Binder mutations at a strand surface of a type 11 methyltransferase

A phenylalanine, set between two tryptophans along one strand, marked the site studied on the target, a type 11 methyltransferase from Actinomycetes. All structures and binding effects described here came from computation rather than measurement.

Target sequence: MKAAEVLRPGGRLAAFWHVFEPPPIVAENLAAVYRRLIPGFPPRESGPRKPALDGYRPLLARAAGGIREAGAFGESEEWRFGWQRFYTRDEWLDQMPTSGILTRLPPDALSEVLAEAGAAIDGIGGGFTMAYVTVVVTAARL

Starting minibinder, 71 residues: REFDAVLLDIYRLRRGYAWAFRIRDVETGEEEPIFLYVSDEDYRSGNGPASLLDIYPADDFTPAELEELLQ

In the starting model, the binder's first strand paired through its backbone with target Glu78, Arg80 and Gly82. Its hydrophobic side chains covered that phenylalanine, target Phe81, together with target Trp79, Trp83, Phe16 and His18. Each candidate was made by mutating the running best, initially the starting binder.

1. The first candidate had leucine in place of Asn47 and valine in place of both Pro49 and Ser51. The Asn47 backbone had hydrogen-bonded to target Trp17, while the other two only grazed the strand around target Phe16. Predicted binding was essentially unaffected. The Trp17 bond disappeared, but Val49 paired with the backbone of target Phe16, Val51 rested against that residue, and binder Leu53 met target Ala14. Gains and losses may have cancelled.

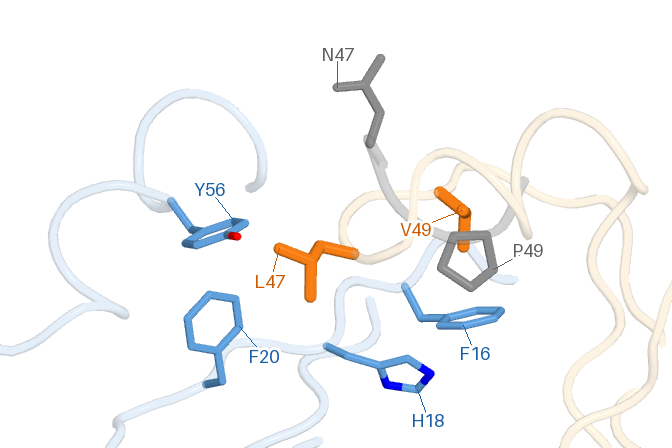
Leucine in place of Asn47 and valine in place of Pro49, with the old binder overlaid on the new pose, showing old side chains in gray, new ones in orange and target Phe16, His18, Phe20 and Tyr56 in blue. Only one of the repeated predictions is pictured each time, with dashes for its possible hydrogen bonds; a bond that most other predictions lack is treated as absent in the text.

2. Tyrosine was put in place of Phe3, a first-strand residue that lay against target Trp79 and Phe81 and shared backbone hydrogen bonds with target Arg80 and Gly82. In prediction, this candidate roughly matched the running best. Tyr3 kept the same contacts, presumably because it kept the aromatic ring.

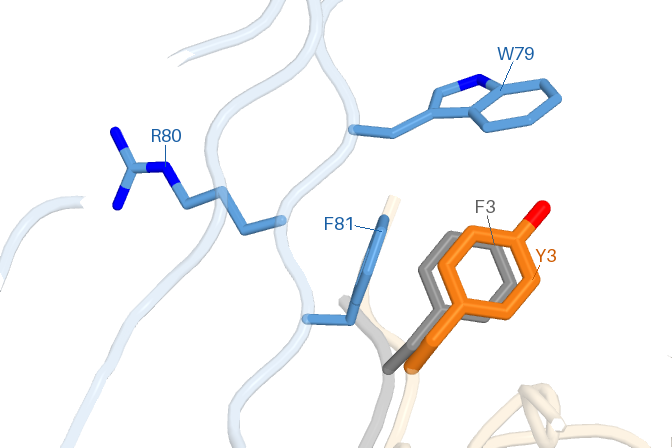
Tyrosine in place of Phe3, with target Trp79, Arg80 and Phe81.

3. Glycine in place of Phe3 was combined with alanine in place of Leu36, on the third strand. Both original residues had touched target Phe81, and Leu36 also reached target Phe16. The complex was predicted to bind less tightly than the running best. No reliable binding arrangement emerged. Removing so much nonpolar surface probably left the target's rings poorly covered, and glycine may also have loosened the strand.

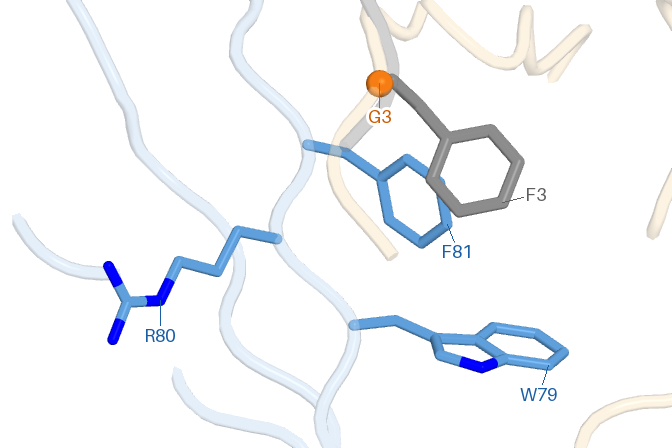
Glycine in place of Phe3, with target Trp79, Arg80 and Phe81.

4. This candidate carried tyrosine in place of Phe3, methionine in place of Pro49 and arginine in place of Asp54. Of the two loop residues, Pro49 had brushed target Ala15 and Phe16, and Asp54 had rested on target Gly11. Computation placed it about level with the running best. Tyr3 preserved the phenylalanine's contacts, Met49 found no steady partner, and Arg54 lay against target Leu7. Binder Phe21 lost contact with target Phe81, at no evident net cost.

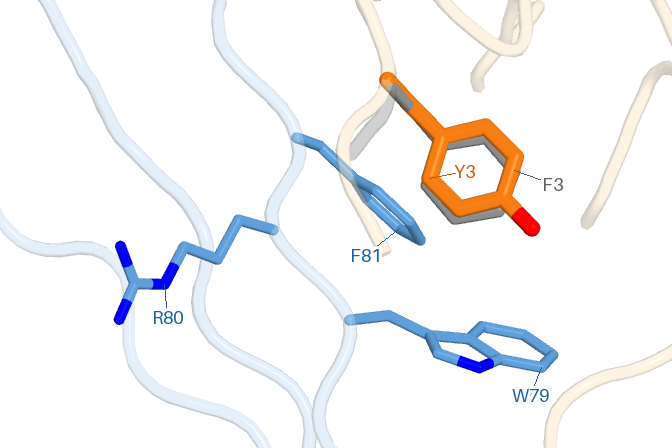
Tyrosine in place of Phe3, beside target Trp79, Arg80 and Phe81.

5. Next came isoleucine in place of Phe21 and methionine in place of Leu36. From the second strand, Phe21 had contacted target His18, Phe81 and Trp83, while Leu36 had spanned target Phe16 and Phe81. The pair worsened modelled binding. The binder could not be placed with confidence, which suggested that hydrophobicity without a suitable shape was insufficient here.

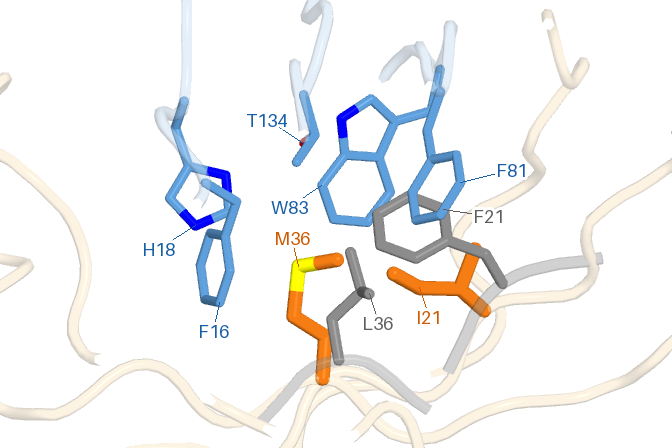
Methionine in place of Leu36 and isoleucine in place of Phe21, with target Phe16, His18, Phe81 and Trp83.

6. The binder was given tyrosine in place of Glu2, glutamate in place of Phe3 and glutamine in place of Asp54. On the target, Glu2 had touched Arg80, Phe3 had touched Trp79 and Phe81, and Asp54 had touched Gly11. So altered, it was expected to bind worse. Its position was uncertain. A charge facing the aromatic rings was a plausible cause, since burying a carboxylate is costly, but that mutation was not isolated.

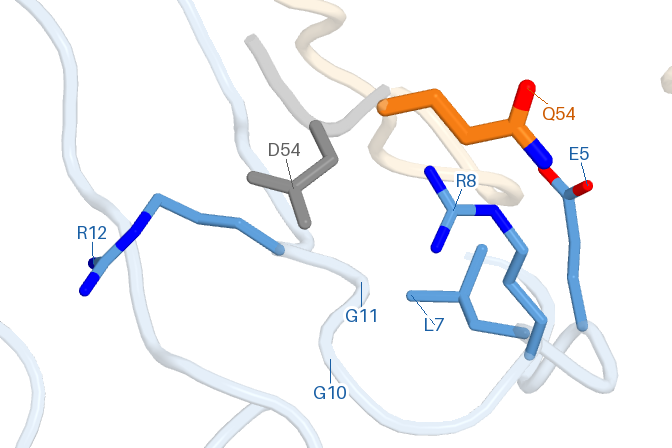
Glutamine in place of Asp54, overlaid on the earlier design's pose, with target Leu7, Arg8, Gly11 and Arg12.

7. Here glutamate in place of Phe3 was examined with tyrosine in place of Phe21, changing two rings that had both met target Phe81. Predicted binding was diminished. No dependable pose was found. Glutamate at position 3 was again suspect, although the tyrosine hydroxyl could also have been unfavorable.

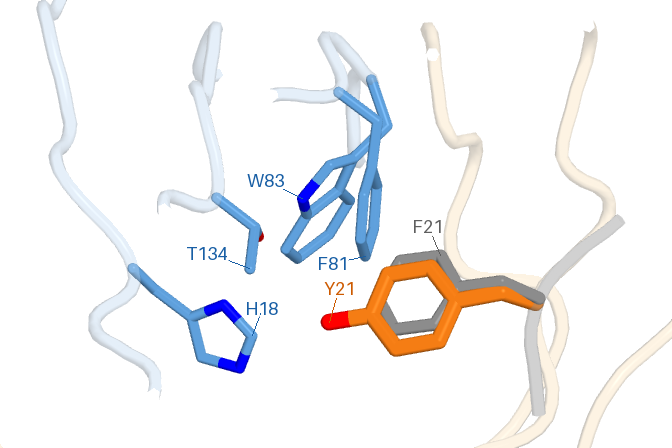
Tyrosine in place of Phe21, overlaid on the earlier design's pose, with target His18, Phe81, Trp83 and Thr134.

8. Isoleucine in place of Phe21 was tested alone, removing the ring that had lain against target His18, Phe81 and Trp83. The candidate underperformed the running best in prediction and had no well-defined placement. This mutation was thus unfavorable by itself, probably because a shorter, branched side chain could not reproduce the broad face of phenylalanine.

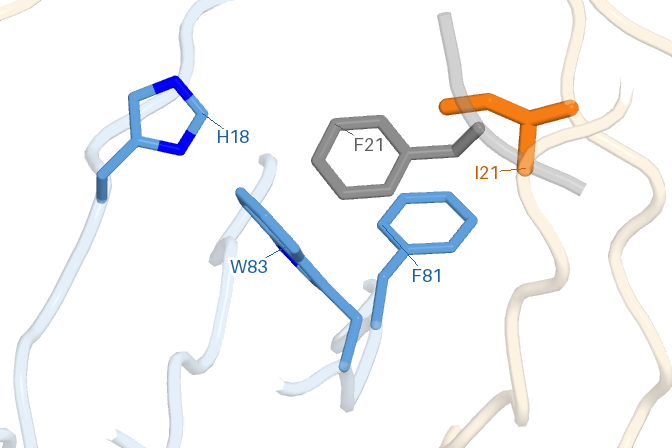
Isoleucine in place of Phe21, with target His18, Phe81 and Trp83.

9. Asparagine in place of Glu2 accompanied glutamine in place of Gly48. Glu2 had leaned on target Arg80, and the loop glycine had skimmed target Phe16 and Trp17. The complex was predicted to bind more tightly than the running best, and both mutations were carried forward. Asn2 only grazed target Arg80, as Gln48 did target Trp17, while binder Ala5 and Phe21 lost their packing against target Phe81. These contacts did not explain the gain.

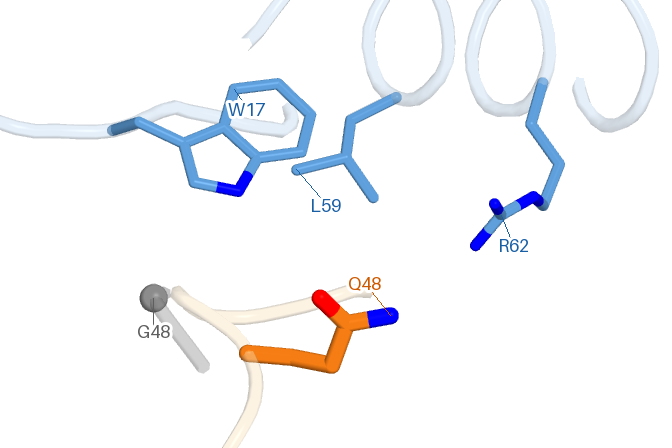
Glutamine in place of Gly48, with the old binder overlaid on the new pose, near target Trp17, Leu59 and Arg62.

10. Tyrosine in place of Phe3 was paired with leucine in place of Asn47. Phe3 still lay against target Trp79 and Phe81, whereas Asn47 now lacked a steady partner. Computation placed this candidate far below the running best, with no trustworthy pose. Both mutations had appeared in neutral candidates earlier, so their combination or the changed background may have been responsible.

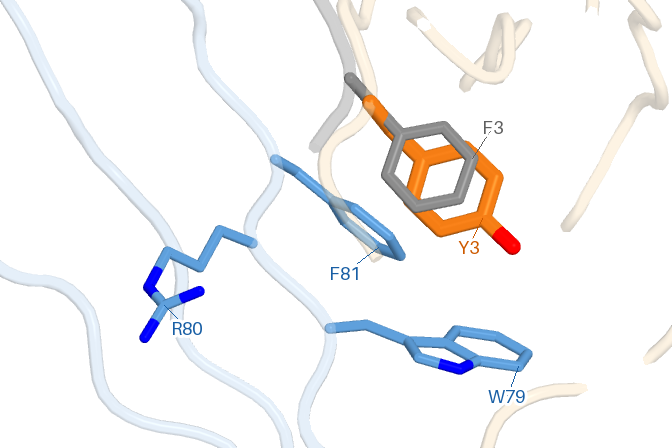
Tyrosine in place of Phe3, near target Trp79, Arg80 and Phe81.

11. Tryptophan was considered in place of Tyr43, a first-helix residue in faint contact with target Thr98. It left modelled binding about the same. The larger ring touched that threonine just as lightly, suggesting a peripheral position.

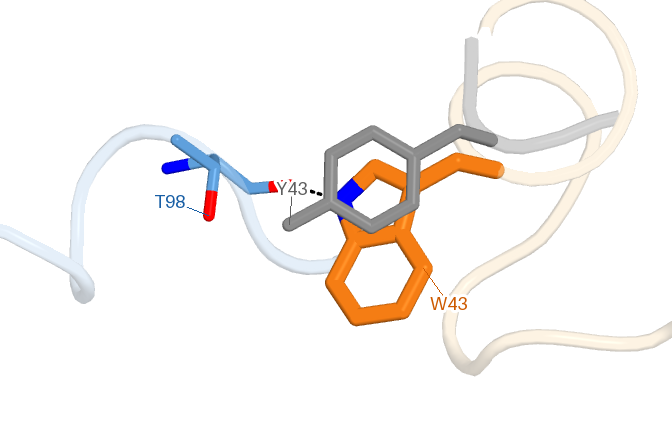
Tryptophan in place of Tyr43, with target Thr98.

12. The binder received alanine in place of Ile55, a loop residue that had paired with the backbone of target Arg12 and packed against target Arg12, Ala14 and Trp79. It was expected to bind better, and the mutation was kept. Ala55 retained only a glancing contact with target Arg12. Elsewhere, binder Asn2 gained a hydrogen bond to target Arg80, binder Ala5 returned to target Phe81, and binder Trp19 reached target Phe16. Trimming the loop's bulk may have let the sheet settle more closely.

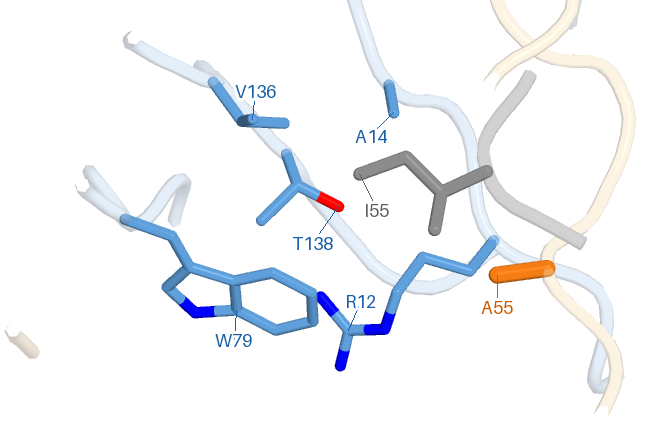
Alanine in place of Ile55, with target Arg12, Ala14, Trp79, Val136 and Thr138.

13. Isoleucine was examined in place of Leu53, a loop residue that had brushed target Leu7 and Arg12. Predicted binding was largely unaffected. Ile53 paired with the backbone of target Ala14 and packed against it and target Phe16, while binder Leu52 met target Leu13. However, binder Pro49 left target Trp17 and binder Asp54 lost its bond to target Arg12, apparently an even exchange.

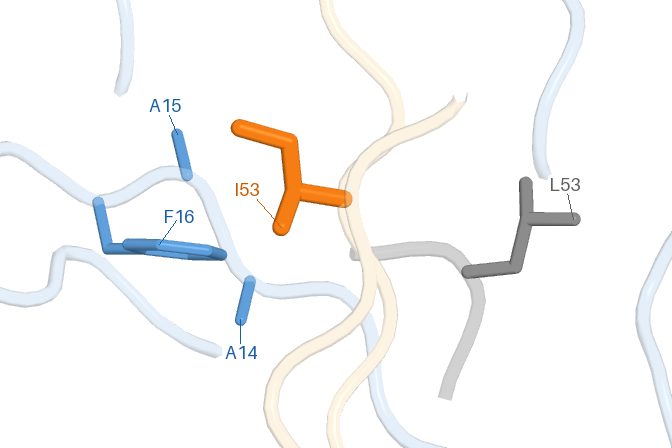
Isoleucine in place of Leu53, with the old binder overlaid on the new pose, beside target Ala14, Ala15 and Phe16.

14. Glycine in place of Gln48 joined isoleucine in place of Leu53 and glutamate in place of Asp54. Gln48 had lightly touched target Trp17 and Leu59, Leu53 had made its faint contacts, and Asp54 had hydrogen-bonded to the backbone of target Arg12. The set approximately matched the running best in prediction. Gly48 had no lasting contact, Ile53 again engaged target Ala14 and Phe16, and Glu54 rested on target Leu7. The new backbone pairing may have offset the lost bond.

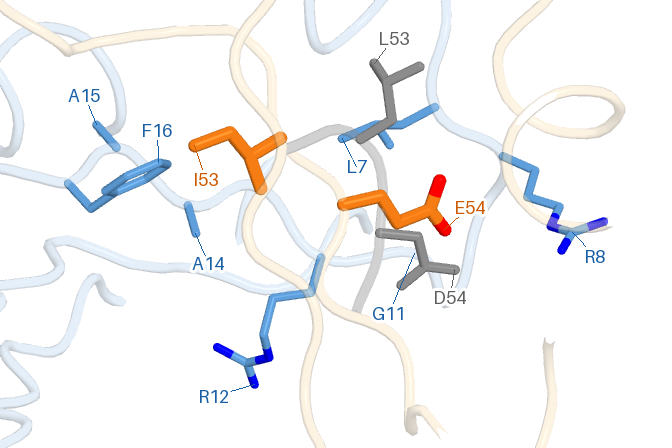
Isoleucine in place of Leu53 and glutamate in place of Asp54, with target Leu7, Arg12, Ala14 and Phe16.

15. This candidate had glutamate in place of Asn2, valine in place of Pro49 and glutamate in place of Asp54. Asn2 and Asp54 had hydrogen-bonded to target Arg80 and Arg12 respectively, and Pro49 had lain against target Phe16 and Trp17. The complex was predicted to bind less tightly than the running best. Glu2 formed a salt bridge with target Arg80, but Val49 made only slight contacts, Glu54 turned to target Leu7, and binder Trp19 left target Phe16. The charge pair seemingly could not repay those losses.

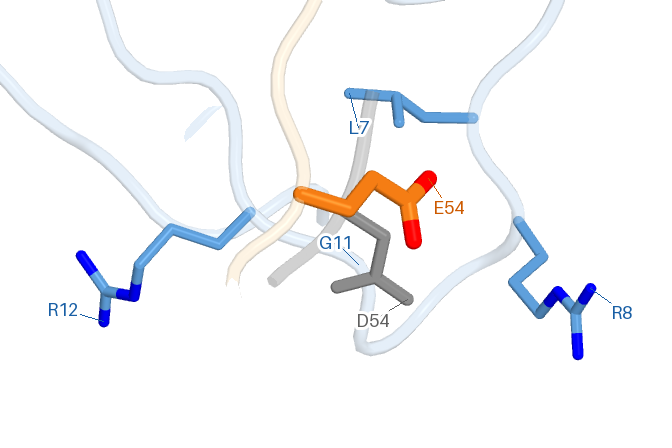
Glutamate in place of Asp54, with target Leu7, Arg8, Gly11 and Arg12.

16. Valine in place of Ile23 came with glutamine in place of Ser51 and arginine in place of Pro63. Ile23, on the second strand, had contacted target Phe81, and Ser51, on the fourth, had skimmed target Leu13 to Phe16. Pro63, in the second helix, had no steady target contact. Computation placed the candidate above the running best, and all three mutations were retained. Val23 still met target Phe81, Gln51 grazed target Ala14 and Ala15, and Arg63 found no lasting partner, so the contacts left the gain unexplained.

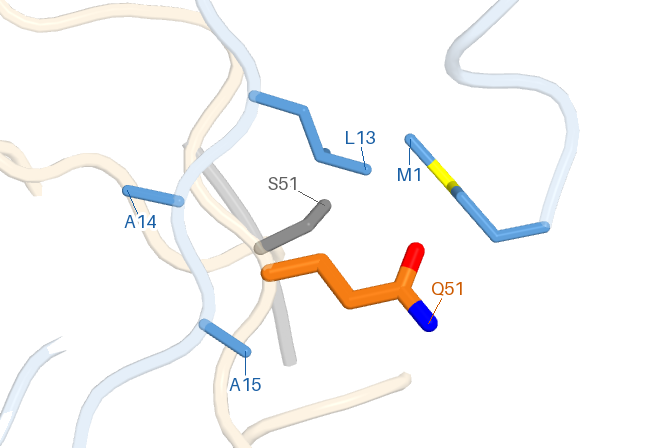
Glutamine in place of Ser51, with target Met1, Leu13, Ala14 and Ala15.

17. Asparagine in place of Leu36 was considered with leucine in place of Val38. Both third-strand residues had touched target Phe16, and Leu36 also met target Phe81 and Val136. The pair worsened modelled binding. Asn36 lay against target Phe16 and hydrogen-bonded to target His18, while Leu38 made no steady contact. The binder shifted, bringing its Phe21, Ile34 and Tyr43 onto target His18, Phe16 and Thr98 respectively, but losing the Asn2 hydrogen bond and the backbone pairing with target Gly82. A polar group in this hydrophobic patch may have drawn the strands apart.

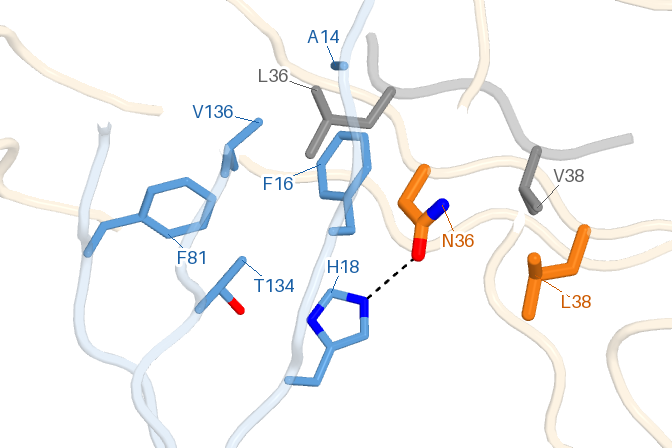
Asparagine in place of Leu36 and leucine in place of Val38, with target Phe16, His18, Phe81 and Val136.

18. The binder was given tyrosine in place of Phe3, valine in place of Pro49 and aspartate in place of Ala58. Phe3 had covered target Trp79 and Phe81, Pro49 had rested on target Trp17, and the loop residue Ala58 had no steady partner. It was expected to bind worse. Tyr3 kept the ring's contacts and Asp58 gained none, but the pose moved, leaving Val49 only brushing target Leu13 to Ala15. Binder Trp19 lost target Phe16, and binder Leu36 lost target Val136. Removing proline may have loosened the loop, although that mutation had been tolerated in the first candidate.

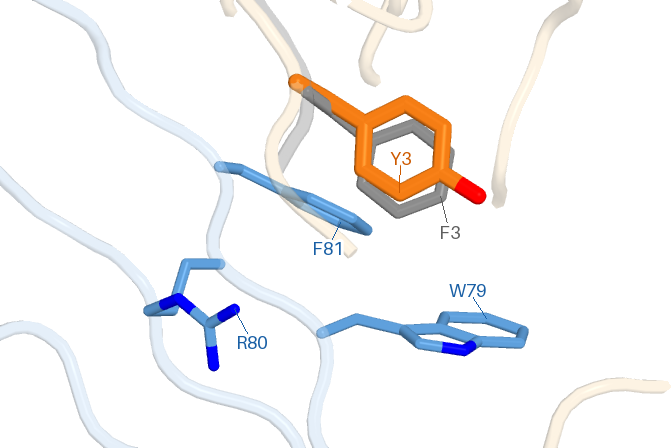
Tyrosine in place of Phe3, alongside target Trp79, Arg80 and Phe81.

The overall best was candidate 16, which differed from the starting binder by Asn2, Val23, Gln48, Gln51, Ala55 and Arg63. It was predicted to bind far better than the start, with moderate confidence in its modelled interface.

Final sequence: RNFDAVLLDIYRLRRGYAWAFRVRDVETGEEEPIFLYVSDEDYRSGNQPAQLLDAYPADDFTRAELEELLQ

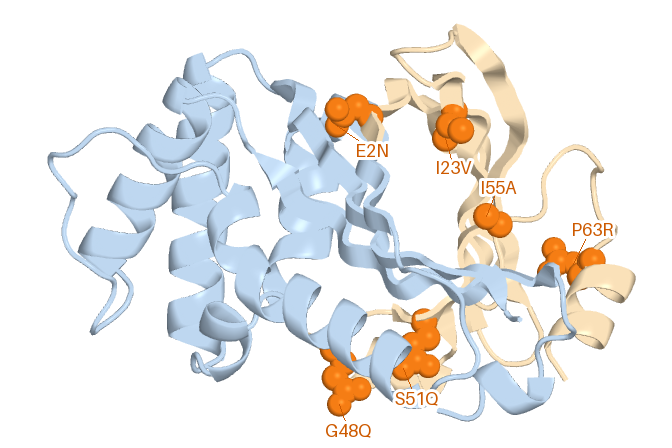
The whole final complex, with the target in pale blue, the binder in pale orange and side chains that differ from the start as orange spheres.

The predictions favored a binder that paired with the target's strands and covered their aromatic face. In the final model, binder Arg1, Phe3 and Ala5 made backbone hydrogen bonds along target Glu78, Arg80 and Gly82, while binder Leu52 and Asp54 paired with target Ala14 and Arg12. Binder Phe3, Ala5, Phe21, Val23, Ile34 and Leu36 surrounded target Phe81. Binder Leu7 and Trp19 helped cover target Trp83, and binder Trp19, Leu36 and Val38 met target Phe16.

On the binder, the predictions favored phenylalanine at positions 3 and 21, aliphatic side chains at 23, 36 and 38, and alanine over isoleucine at 55. Asn2, Gln48, Val23, Gln51 and Arg63 were supported only in groups. The clearest change to avoid was isoleucine at 21. With less certainty, because the mutations came in combination, the predictions also disfavored glycine or glutamate at 3, a small or polar residue at 36, and valine at 49 in the later designs. Tyrosine at 3 was at best neutral, and added loop contacts brought no predicted benefit when others were lost in exchange.